Student: How does an antibody grip a surface where greasy side chains lie among charged ones? That is the problem posed by this site on an MPN domain-containing protein from an Acidobacteriota bacterium.

The target sequence is: MIMLDGSAMSAIRRHAAAAYPQECCGALLGRADGRSRLVTAAWPLANTSQDDRQRRFTIGPRDYLNVEARALDEGVSLLGFYHSHPDAAAEPSQYDLLHAWPNIDYIIVSVVRAAPADVTCWRLRDDRVAFAREEIQWRPES

The starting antibody Fv is: VH: EVQLVESGGGLIQPGGSLRLSCVVSGFTISRYWMSWIRQAPGKGLEWVSVIDLRGMTLYADSVKGRFTISRDSSQNTLYLQMNSLRAEDTAVYYCARDRVGLDAWGQGTLVTVSS VL: DIQMTQSPSPLSASVGDRVTITCQASQDISKYLNWYQQKPGKAPKLLIHDANTLQAGVPSRFSGSGSGTDFTFTISSLQPEDIATYYCQQSYEFPYTFGGGTKVEIK

Predicted complex (target, then binder):
């Protein structure tokens, strides 16, 4: 189960709306305690996909490594990534599956006519064949 | 000064197993991505596996299911467990630190798989 | 996987010559291209990362340029100690992949 602070969810929603009609992406930072994960910050990342940026995103080794290094310096952990689906369901695509990192939460935000809508969370299965749905909650904005 | 020292290579028959070790000094291995890279005799370089800060691992398709990368942070040591070895696994195996690139390498250890 | 194609291979040149090695990626890899030097019997040594950034302690006669799919490595004035095989490597995505290498020899 993953929980987001209200400030983190608000940052994700603002980023998704501002990037519309393109996909945005970023990192989820916070702490894990056993199976519980608390996202306390969201750090925007540039979408470096070489294909259709409106429907695709990619997090490469350098972005991943840089986020991990920054997280270590700031005393937080990299918990996962988020990205937006403009005018599409908050469900992982085949492209998302092919480019997924293991042992990472993926939050998908649907954006309908520039307004953030559904939010889901997924993890890559150990066999890397499919995503499994994760329970997600967030606090209200303060 | 940064040093990486591989060991555990040798001659083995196909189907056999070996465990390579890489003892590191001058930095803490759990603070960096660590990779294994191999080089067949007279050939180029091939990336084999990586372990990140959190213990996430990735493997080249040619070794998935047969090789396992791991580390022991208390001994500052990286490992490569190699099972079901094949002739095409014959190579010098290097451990390397990945920071802005593979910026520190060991001297390599030779693994020869021959019947 | 991203294929990396190096040329020339091999290369012979005289001391003092300008040496140029090219590396082509099978897809756009932005600036995520590294260059390594490997002397006989030794491990590779990182010379240049991110296409054009020299590692500390690397002589200024070494340089790199390029982005996207086409990259160039240059030795402005070849020295005897530069006899080695040079490899490019992309770090854009896993699996990391290397070029086939360019062996530089003195005439």
């Amino acid at each position: 189960m993953i929980m987001l602070d209200g400030s983190a969810m608000s940052a994700i929603r603002r980023h998704a709306a501002a990037a519309y009609p393109q996909e945005c992406c970023g990192a989820l930072l916070g702490r894990a305690d056993g199976r519980s994960r608390l996202v306390t910050a969201a750090w925007p990342l540039a979408n470096t996909s070489q294909d259709d940026r409106q429907r695709r995103f990619t997090i490469g080794p350098r972005d991943y490594l840089n986020v991990e290094a920054r997280a270590l310096d700031e005393g937080v952990s990299l918990l996962g990534f988020y990205h937006s689906h403009p005018d599409a369901a908050a469900e992982p695509s085949q492209y998302d599956l092919l480019h997924a990192w293991p042992n990472i939460d993926y939050i998908i935000v649907s954006v309908v006519r520039a307004a953030p809508a559904d939010v889901t969370c997924w993890r890559l299965r150990d066999d890397r064949v499919a995503f499994a749905r994760e329970e997600i909650q967030w606090r209200p904005e303060s | 000064e940064v040093q990486l020292v591989e060991s555990g290579g040798g001659l083995i028959q196909p189907g056999g197993s070996l465990r390579l070790s890489c003892v590191v000094s001058g930095f803490t291995i759990s603070r960096y991505w660590m990779s294994w890279i191999r080089q067949a005799p007279g050939k180029g370089l091939e990336w084999v596996s990586v372990i990140d800060l959190r213990g996430m691992t990735l493997y080249a398709d040619s070794v998935k299911g047969r090789f396992t990368i791991s580390r022991d942070s208390s001994q500052n040591t990286l490992y490569l467990q190699m099972n079901s070895l094949r002739a095409e696994d014959t190579a010098v195996y290097y451990c390397a630190r990945d920071r802005v690139g593979l910026d520190a390498w060991g001297q390599g250890t030779l693994v020869t798989v021959s019947s | 996987d991203i294929q990396m194609t190096q040329s020339p291979s091999p290369l012979s040149a005289s001391v003092g010559d300008r040496v140029t090695i090219t590396c082509q990626a099978s897809q756009d890899i932005s600036k995520y291209l590294n260059w390594y030097q490997q002397k006989p019997g030794k491990a590779p040594k990182l010379l240049i990362h991110d296409a054009n950034t020299l590692q500390a302690g690397v002589p200024s006669r070494f340089s790199g340029s390029g982005s996207g799919t086409d990259f160039t490595f240059t030795i402005s004035s070849l020295q005897p100690e530069d006899i080695a095989t040079y490899y490019c490597q992309q770090s854009y995505e896993f699996p990391y992949t290397f070029g086939g290498g360019t062996k530089v020899e003195i005439k």

Tutor: All the structures and binding changes we discuss are computed, and none is confirmed by measurement. H: and L: mark the binder's heavy and light chains, target residues have no prefix, and numbering is sequential along each chain. Each candidate is built on and compared with the reference, the best design so far.

Student: H:Met56, in CDR-H2, rests on Trp101 and Pro102. What does H:Met56Leu do to affinity?

Tutor: It sharply lowers predicted affinity, and no reliable bound structure emerges. Perhaps branched leucine cannot follow this target loop as flexible methionine does.

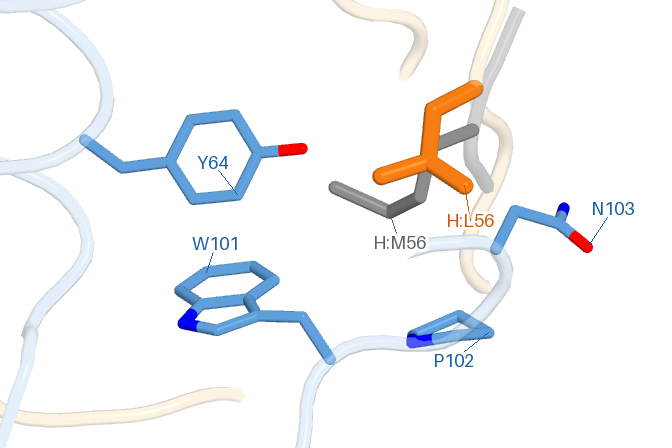
H:Met56Leu near Tyr64, Trp101, Pro102 and Asn103, with the old side chain gray, the new one orange and target residues blue. Each close-up shows one of several predicted models, with close polar atoms joined by dashes; the description keeps to bonds found in a majority of the models.

Student: L:Tyr32 in CDR-L1 lies against Arg62, and L:Tyr96 in CDR-L3 against Pro61. Is binding better or worse with L:Tyr32Ala and L:Tyr96Met?

Tutor: Far worse in the prediction, which cannot place the binder with confidence. Removing both rings plausibly strips support from the start of the target helix, though neither edit can be blamed alone.

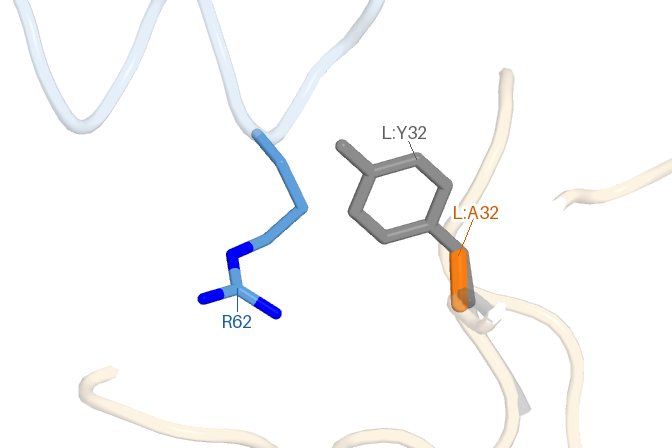
L:Tyr32Ala beside Arg62, with the candidate overlaid on the reference pose.

Student: H:Leu53 in CDR-H2 touches Glu68, and L:Asp28 in CDR-L1 touches Gln50. Should H:Leu53Glu with L:Asp28Lys keep, gain or lose binding?

Tutor: It is expected to lose a great deal. The bound arrangement is uncertain. An acid beside Glu68 suggests repulsion, but the lysine may contribute too.

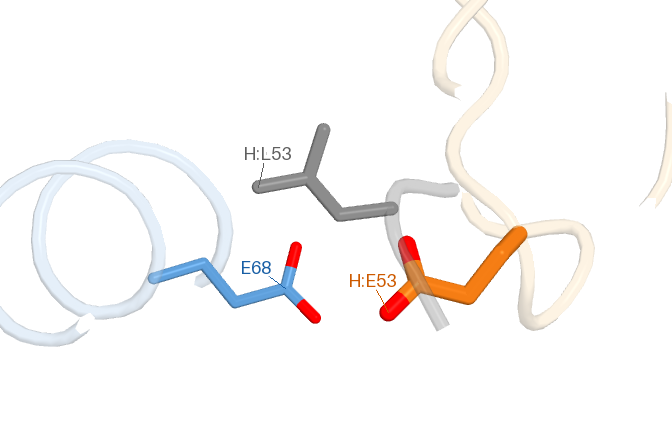
H:Leu53Glu beside the target's Glu68.

Student: H:Leu58 in CDR-H2 sits against Trp101 and Pro102. Which way does affinity shift with H:Leu58Ile plus L:Tyr32Gly, which removes the ring beside Arg62?

Tutor: Steeply downward, by prediction, with no trustworthy complex to inspect. Glycine may loosen its loop, and isoleucine's earlier branch may fit poorly. Their effects cannot be separated.

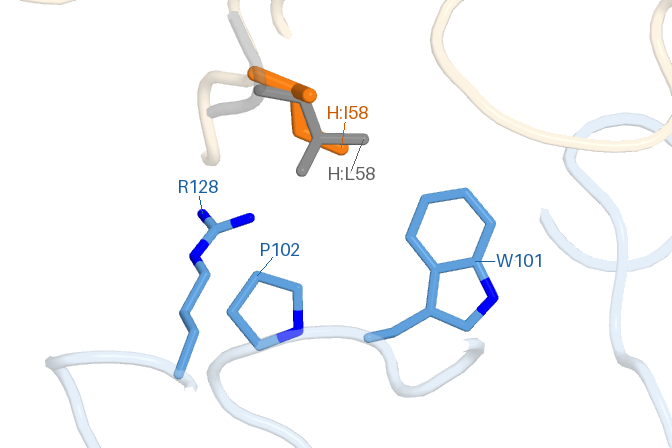
H:Leu58Ile with Trp101, Pro102 and Arg128.

Student: L:Asp50 in CDR-L2 forms a salt bridge with Arg62, while L:Tyr92 in CDR-L3 grazes Thr48, Gly60 and Pro61. Do L:Asp50Glu and L:Tyr92Leu make a stronger or weaker binder?

Tutor: A weaker one, as modelled. L:Glu50 makes no lasting contact, and L:Leu92 only brushes Gly60 and Pro61. The lost bridge is a likely cause: glutamate keeps the charge, but its extra length may misplace it.

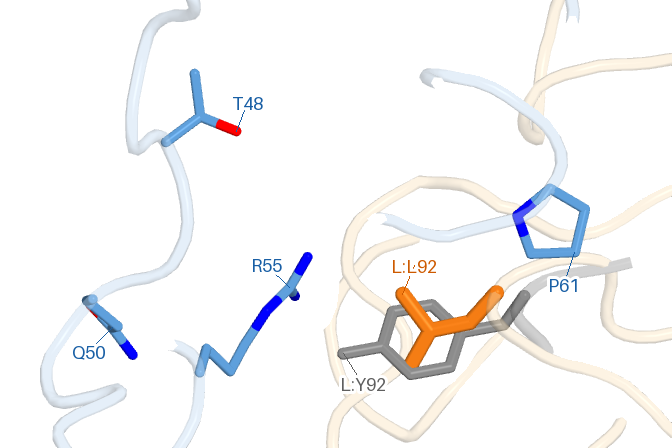
L:Tyr92Leu with Thr48, Gln50, Arg55 and Pro61.

Student: H:Asp52 in CDR-H2 hydrogen-bonds to Tyr64 and presses against Glu68, another acid. Tell me what H:Asp52Lys does to affinity.

Tutor: It lowers computed affinity greatly. Opposite charges ought to attract, and there is no dependable structure to explain the result. Lysine may be too long, or its charge too costly to bury here.

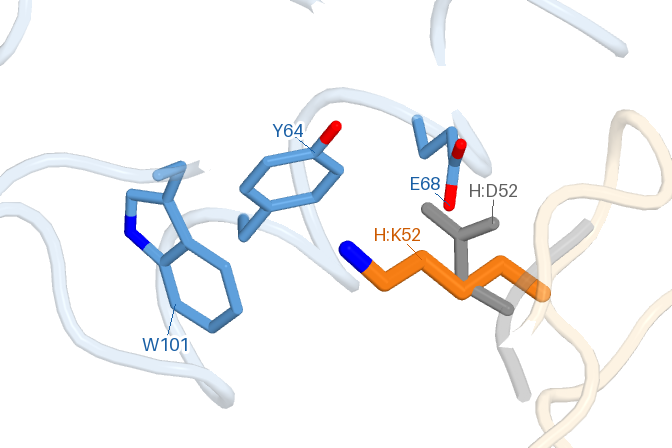
H:Asp52Lys with Tyr64, Glu68 and Trp101.

Student: In CDR-L3, L:Ser91 skims Pro61 and Arg62, and L:Glu93 skims Pro61. If I order L:Ser91Asp with L:Glu93Thr, should I expect better or worse binding?

Tutor: Expect much worse. L:Asp91 gains packing and a salt bridge with Arg62, and L:Thr93 still skims Pro61, but H:Leu58 loses Pro102. The new bridge may pull the binder out of a better seating.

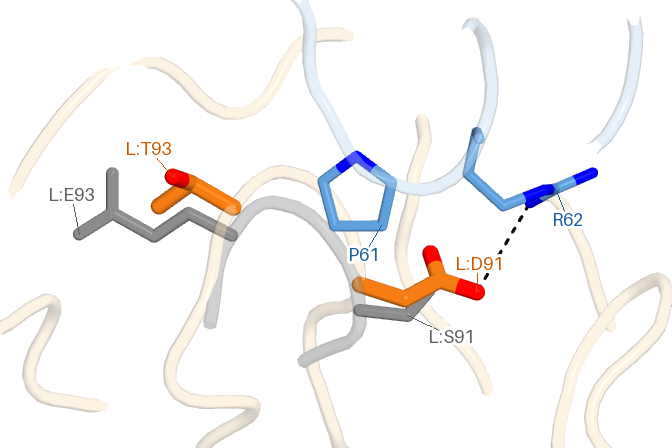
L:Ser91Asp and L:Glu93Thr near Pro61 and Arg62.

Student: H:Trp33 in CDR-H1 contacts Pro61, Tyr64, Leu65 and Trp101 and hydrogen-bonds to Glu68. Does H:Trp33Tyr, with L:Tyr96Phe beside Pro61, keep, gain or lose binding?

Tutor: It is predicted to lose binding. H:Tyr33 hydrogen-bonds to the Pro61 backbone but packs only against Pro61 and Leu65, and H:Asp52 parts from Tyr64 and Glu68. L:Phe96 still meets Pro61, so I suspect the loss of tryptophan's broad ring, although the pair does not isolate it.

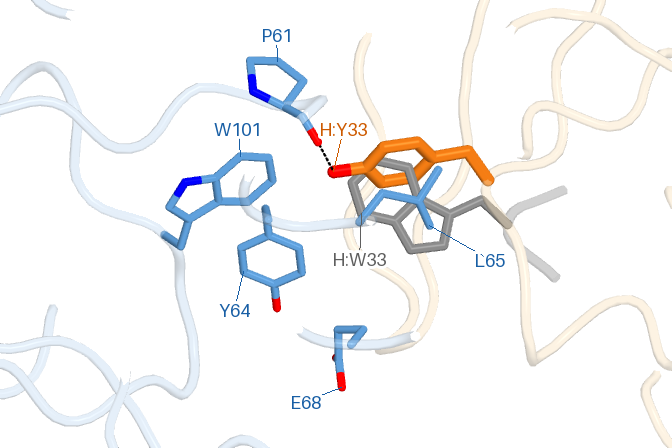
H:Trp33Tyr among Pro61, Tyr64, Leu65, Glu68 and Trp101.

Student: H:Arg99 in CDR-H3 just reaches Leu65. Predict the direction in which H:Arg99Lys shifts affinity.

Tutor: Neither direction; predicted affinity is about unchanged. Lysine only brushes Arg62 and Leu65, which suggests a peripheral position. The arginine stays.

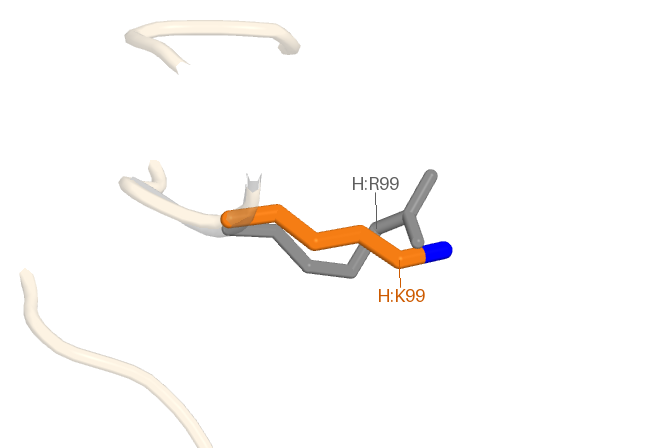
H:Arg99Lys, with no target residue near enough to draw.

Student: Back to the ring against Arg62. Is L:Tyr32Glu alone a stronger or weaker binder?

Tutor: Neither; it is modelled as roughly equivalent. L:Glu32 hardly touches Arg62, and framework H:Lys64 is no longer near the like-charged Arg128. Better electrostatics might offset the lost packing, with an attraction that alanine and glycine cannot offer. The starting design remains the reference.

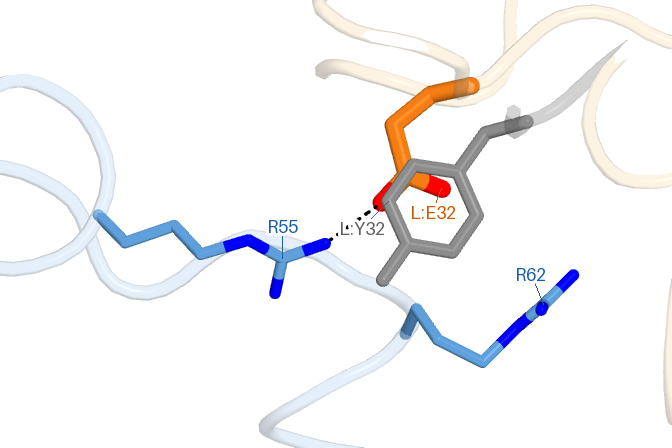
L:Tyr32Glu with Arg55 and Arg62.

Student: What does H:Asp52Leu do to affinity? It replaces the acid that bonds to Tyr64 and crowds Glu68.

Tutor: It raises predicted affinity, and this candidate becomes the reference. H:Leu52 packs against Tyr64, H:Leu53 reaches Ala69, and both H:Leu53 and H:Arg54 gain backbone hydrogen bonds to Glu68. Removing the repulsion probably lets Glu68 settle against the loop. Given the lysine result, this spot seems to prefer a nonpolar side chain to either charge.

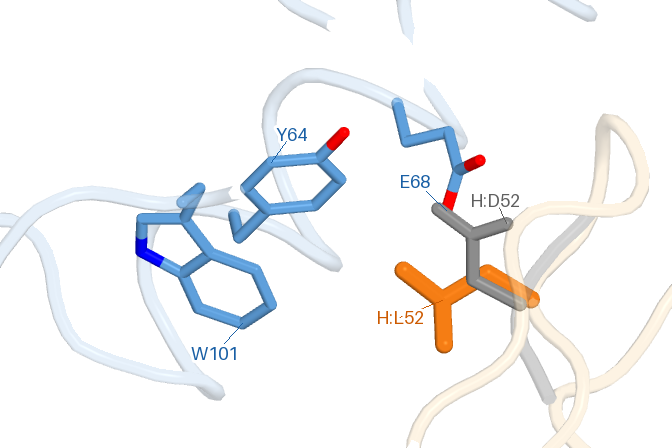
H:Asp52Leu with Tyr64, Glu68 and Trp101.

Student: H:Leu53 now touches Glu68 and Ala69, while L:Phe94 in CDR-L3 touches Pro61 and Trp101. Is binding better or worse with H:Leu53Ile and L:Phe94Leu?

Tutor: Better, by prediction, and both edits carry forward. H:Ile53 keeps leucine's contacts, including the backbone bond, while L:Leu94 keeps only Trp101. H:Trp33 regains packing with Trp101, and H:Arg54 now packs against Glu68. The new shapes may let their neighbours sit closer, but neither edit earns the credit alone.

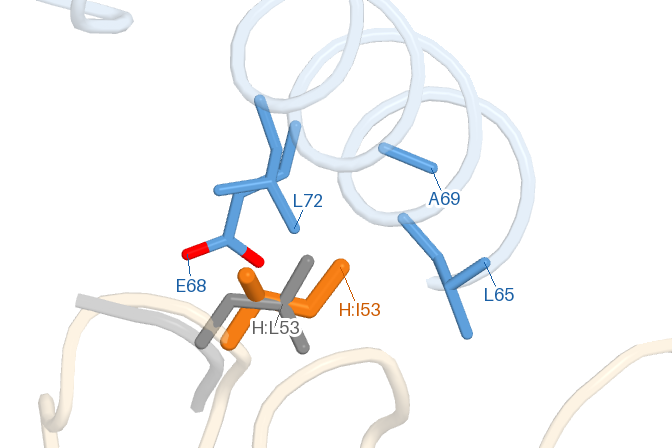
H:Leu53Ile with Leu65, Glu68, Ala69 and Leu72.

Student: With H:Ile53 on Glu68 and Ala69, and H:Leu58 on Trp101 and Pro102, should H:Ile53Asn plus H:Leu58Ala keep, gain or lose binding?

Tutor: A large loss is expected, and no convincing complex appears, so the reference stands. One nonpolar contact turns polar and another shrinks, which probably undermines the hold on both helix and loop.

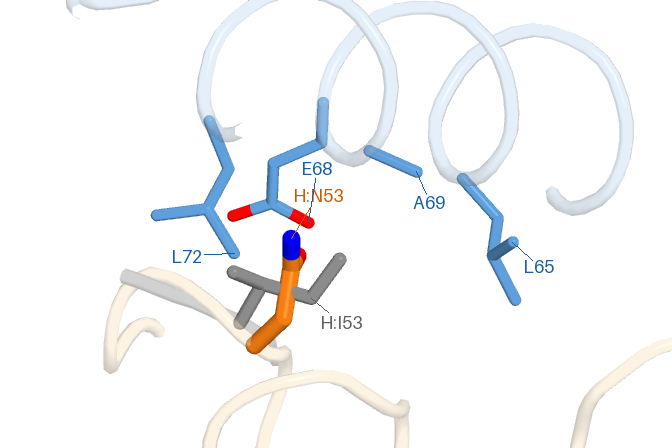
H:Ile53Asn overlaid on the reference pose, with Leu65, Glu68, Ala69 and Leu72.

Student: H:Arg54 in CDR-H2 touches Glu68 and Ser77 and hydrogen-bonds to both, while H:Arg99 grazes Arg62 and Leu65. Which way do H:Arg54Gln and H:Arg99Glu move affinity?

Tutor: Upward in the prediction, so both join the reference. H:Gln54 keeps the packing and the backbone bond to Glu68, adds contact with Leu78, and trades the Ser77 hydrogen bond for one to the Leu78 backbone. H:Glu99 still only grazes the same residues. Glutamine may suit the strand better, and an acid near Arg62 may help from a distance; their shares are unknown.

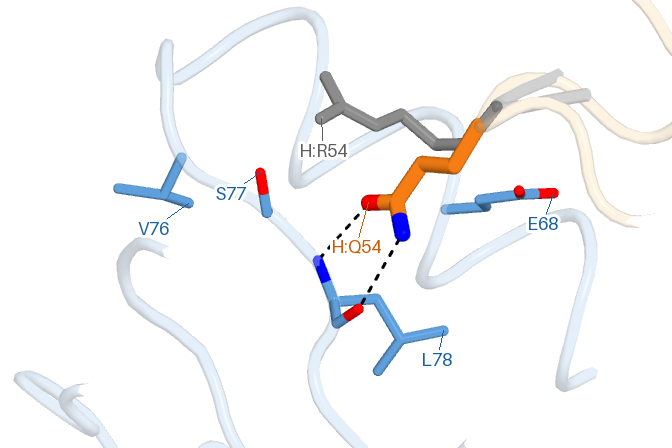
H:Arg54Gln with Glu68, Val76, Ser77 and Leu78.

Student: Which design is best overall?

Tutor: That one, carrying H:Asp52Leu, H:Leu53Ile, H:Arg54Gln, H:Arg99Glu and L:Phe94Leu. It is predicted to bind far better than the start, with a confidently modelled interface.

Its sequence is: VH: EVQLVESGGGLIQPGGSLRLSCVVSGFTISRYWMSWIRQAPGKGLEWVSVILIQGMTLYADSVKGRFTISRDSSQNTLYLQMNSLRAEDTAVYYCARDEVGLDAWGQGTLVTVSS VL: DIQMTQSPSPLSASVGDRVTITCQASQDISKYLNWYQQKPGKAPKLLIHDANTLQAGVPSRFSGSGSGTDFTFTISSLQPEDIATYYCQQSYELPYTFGGGTKVEIK

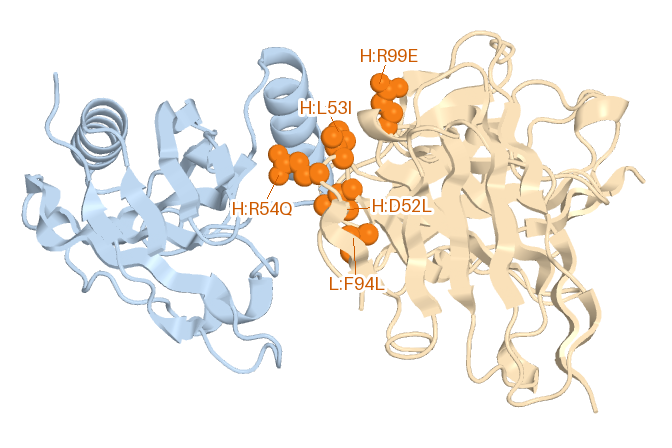
The whole final complex, with the target pale blue, the binder pale orange and side chains that differ from the start as orange spheres.

Student: So what does this target want from a binder?

Tutor: The predictions favor nonpolar packing along the helix from Pro61 to Leu72, with Glu68 met by uncharged hydrogen-bond donors. That means the broad ring of H:Trp33, aliphatic H:Leu52 and H:Ile53, and the CDR-H2 backbone, with neutral H:Gln54 reaching Leu78. H:Met56, H:Leu58 and L:Leu94 cover the Trp101 and Pro102 patch, and L:Tyr96 covers Pro61. Charges pair where the geometry suits them: H:Arg31 with Asp73, and short L:Asp50 with Arg62, which L:Tyr32 and H:Val100 also hold.

The predictions disfavor either charge at H:52 and leucine at H:56. Less certainly, since those edits come in pairs, they disfavor polar residues at H:53, a smaller ring at H:33, reshaping H:58, tiny residues at L:32 and a longer acid at L:50. They also warn against adding a salt bridge at the expense of packing elsewhere.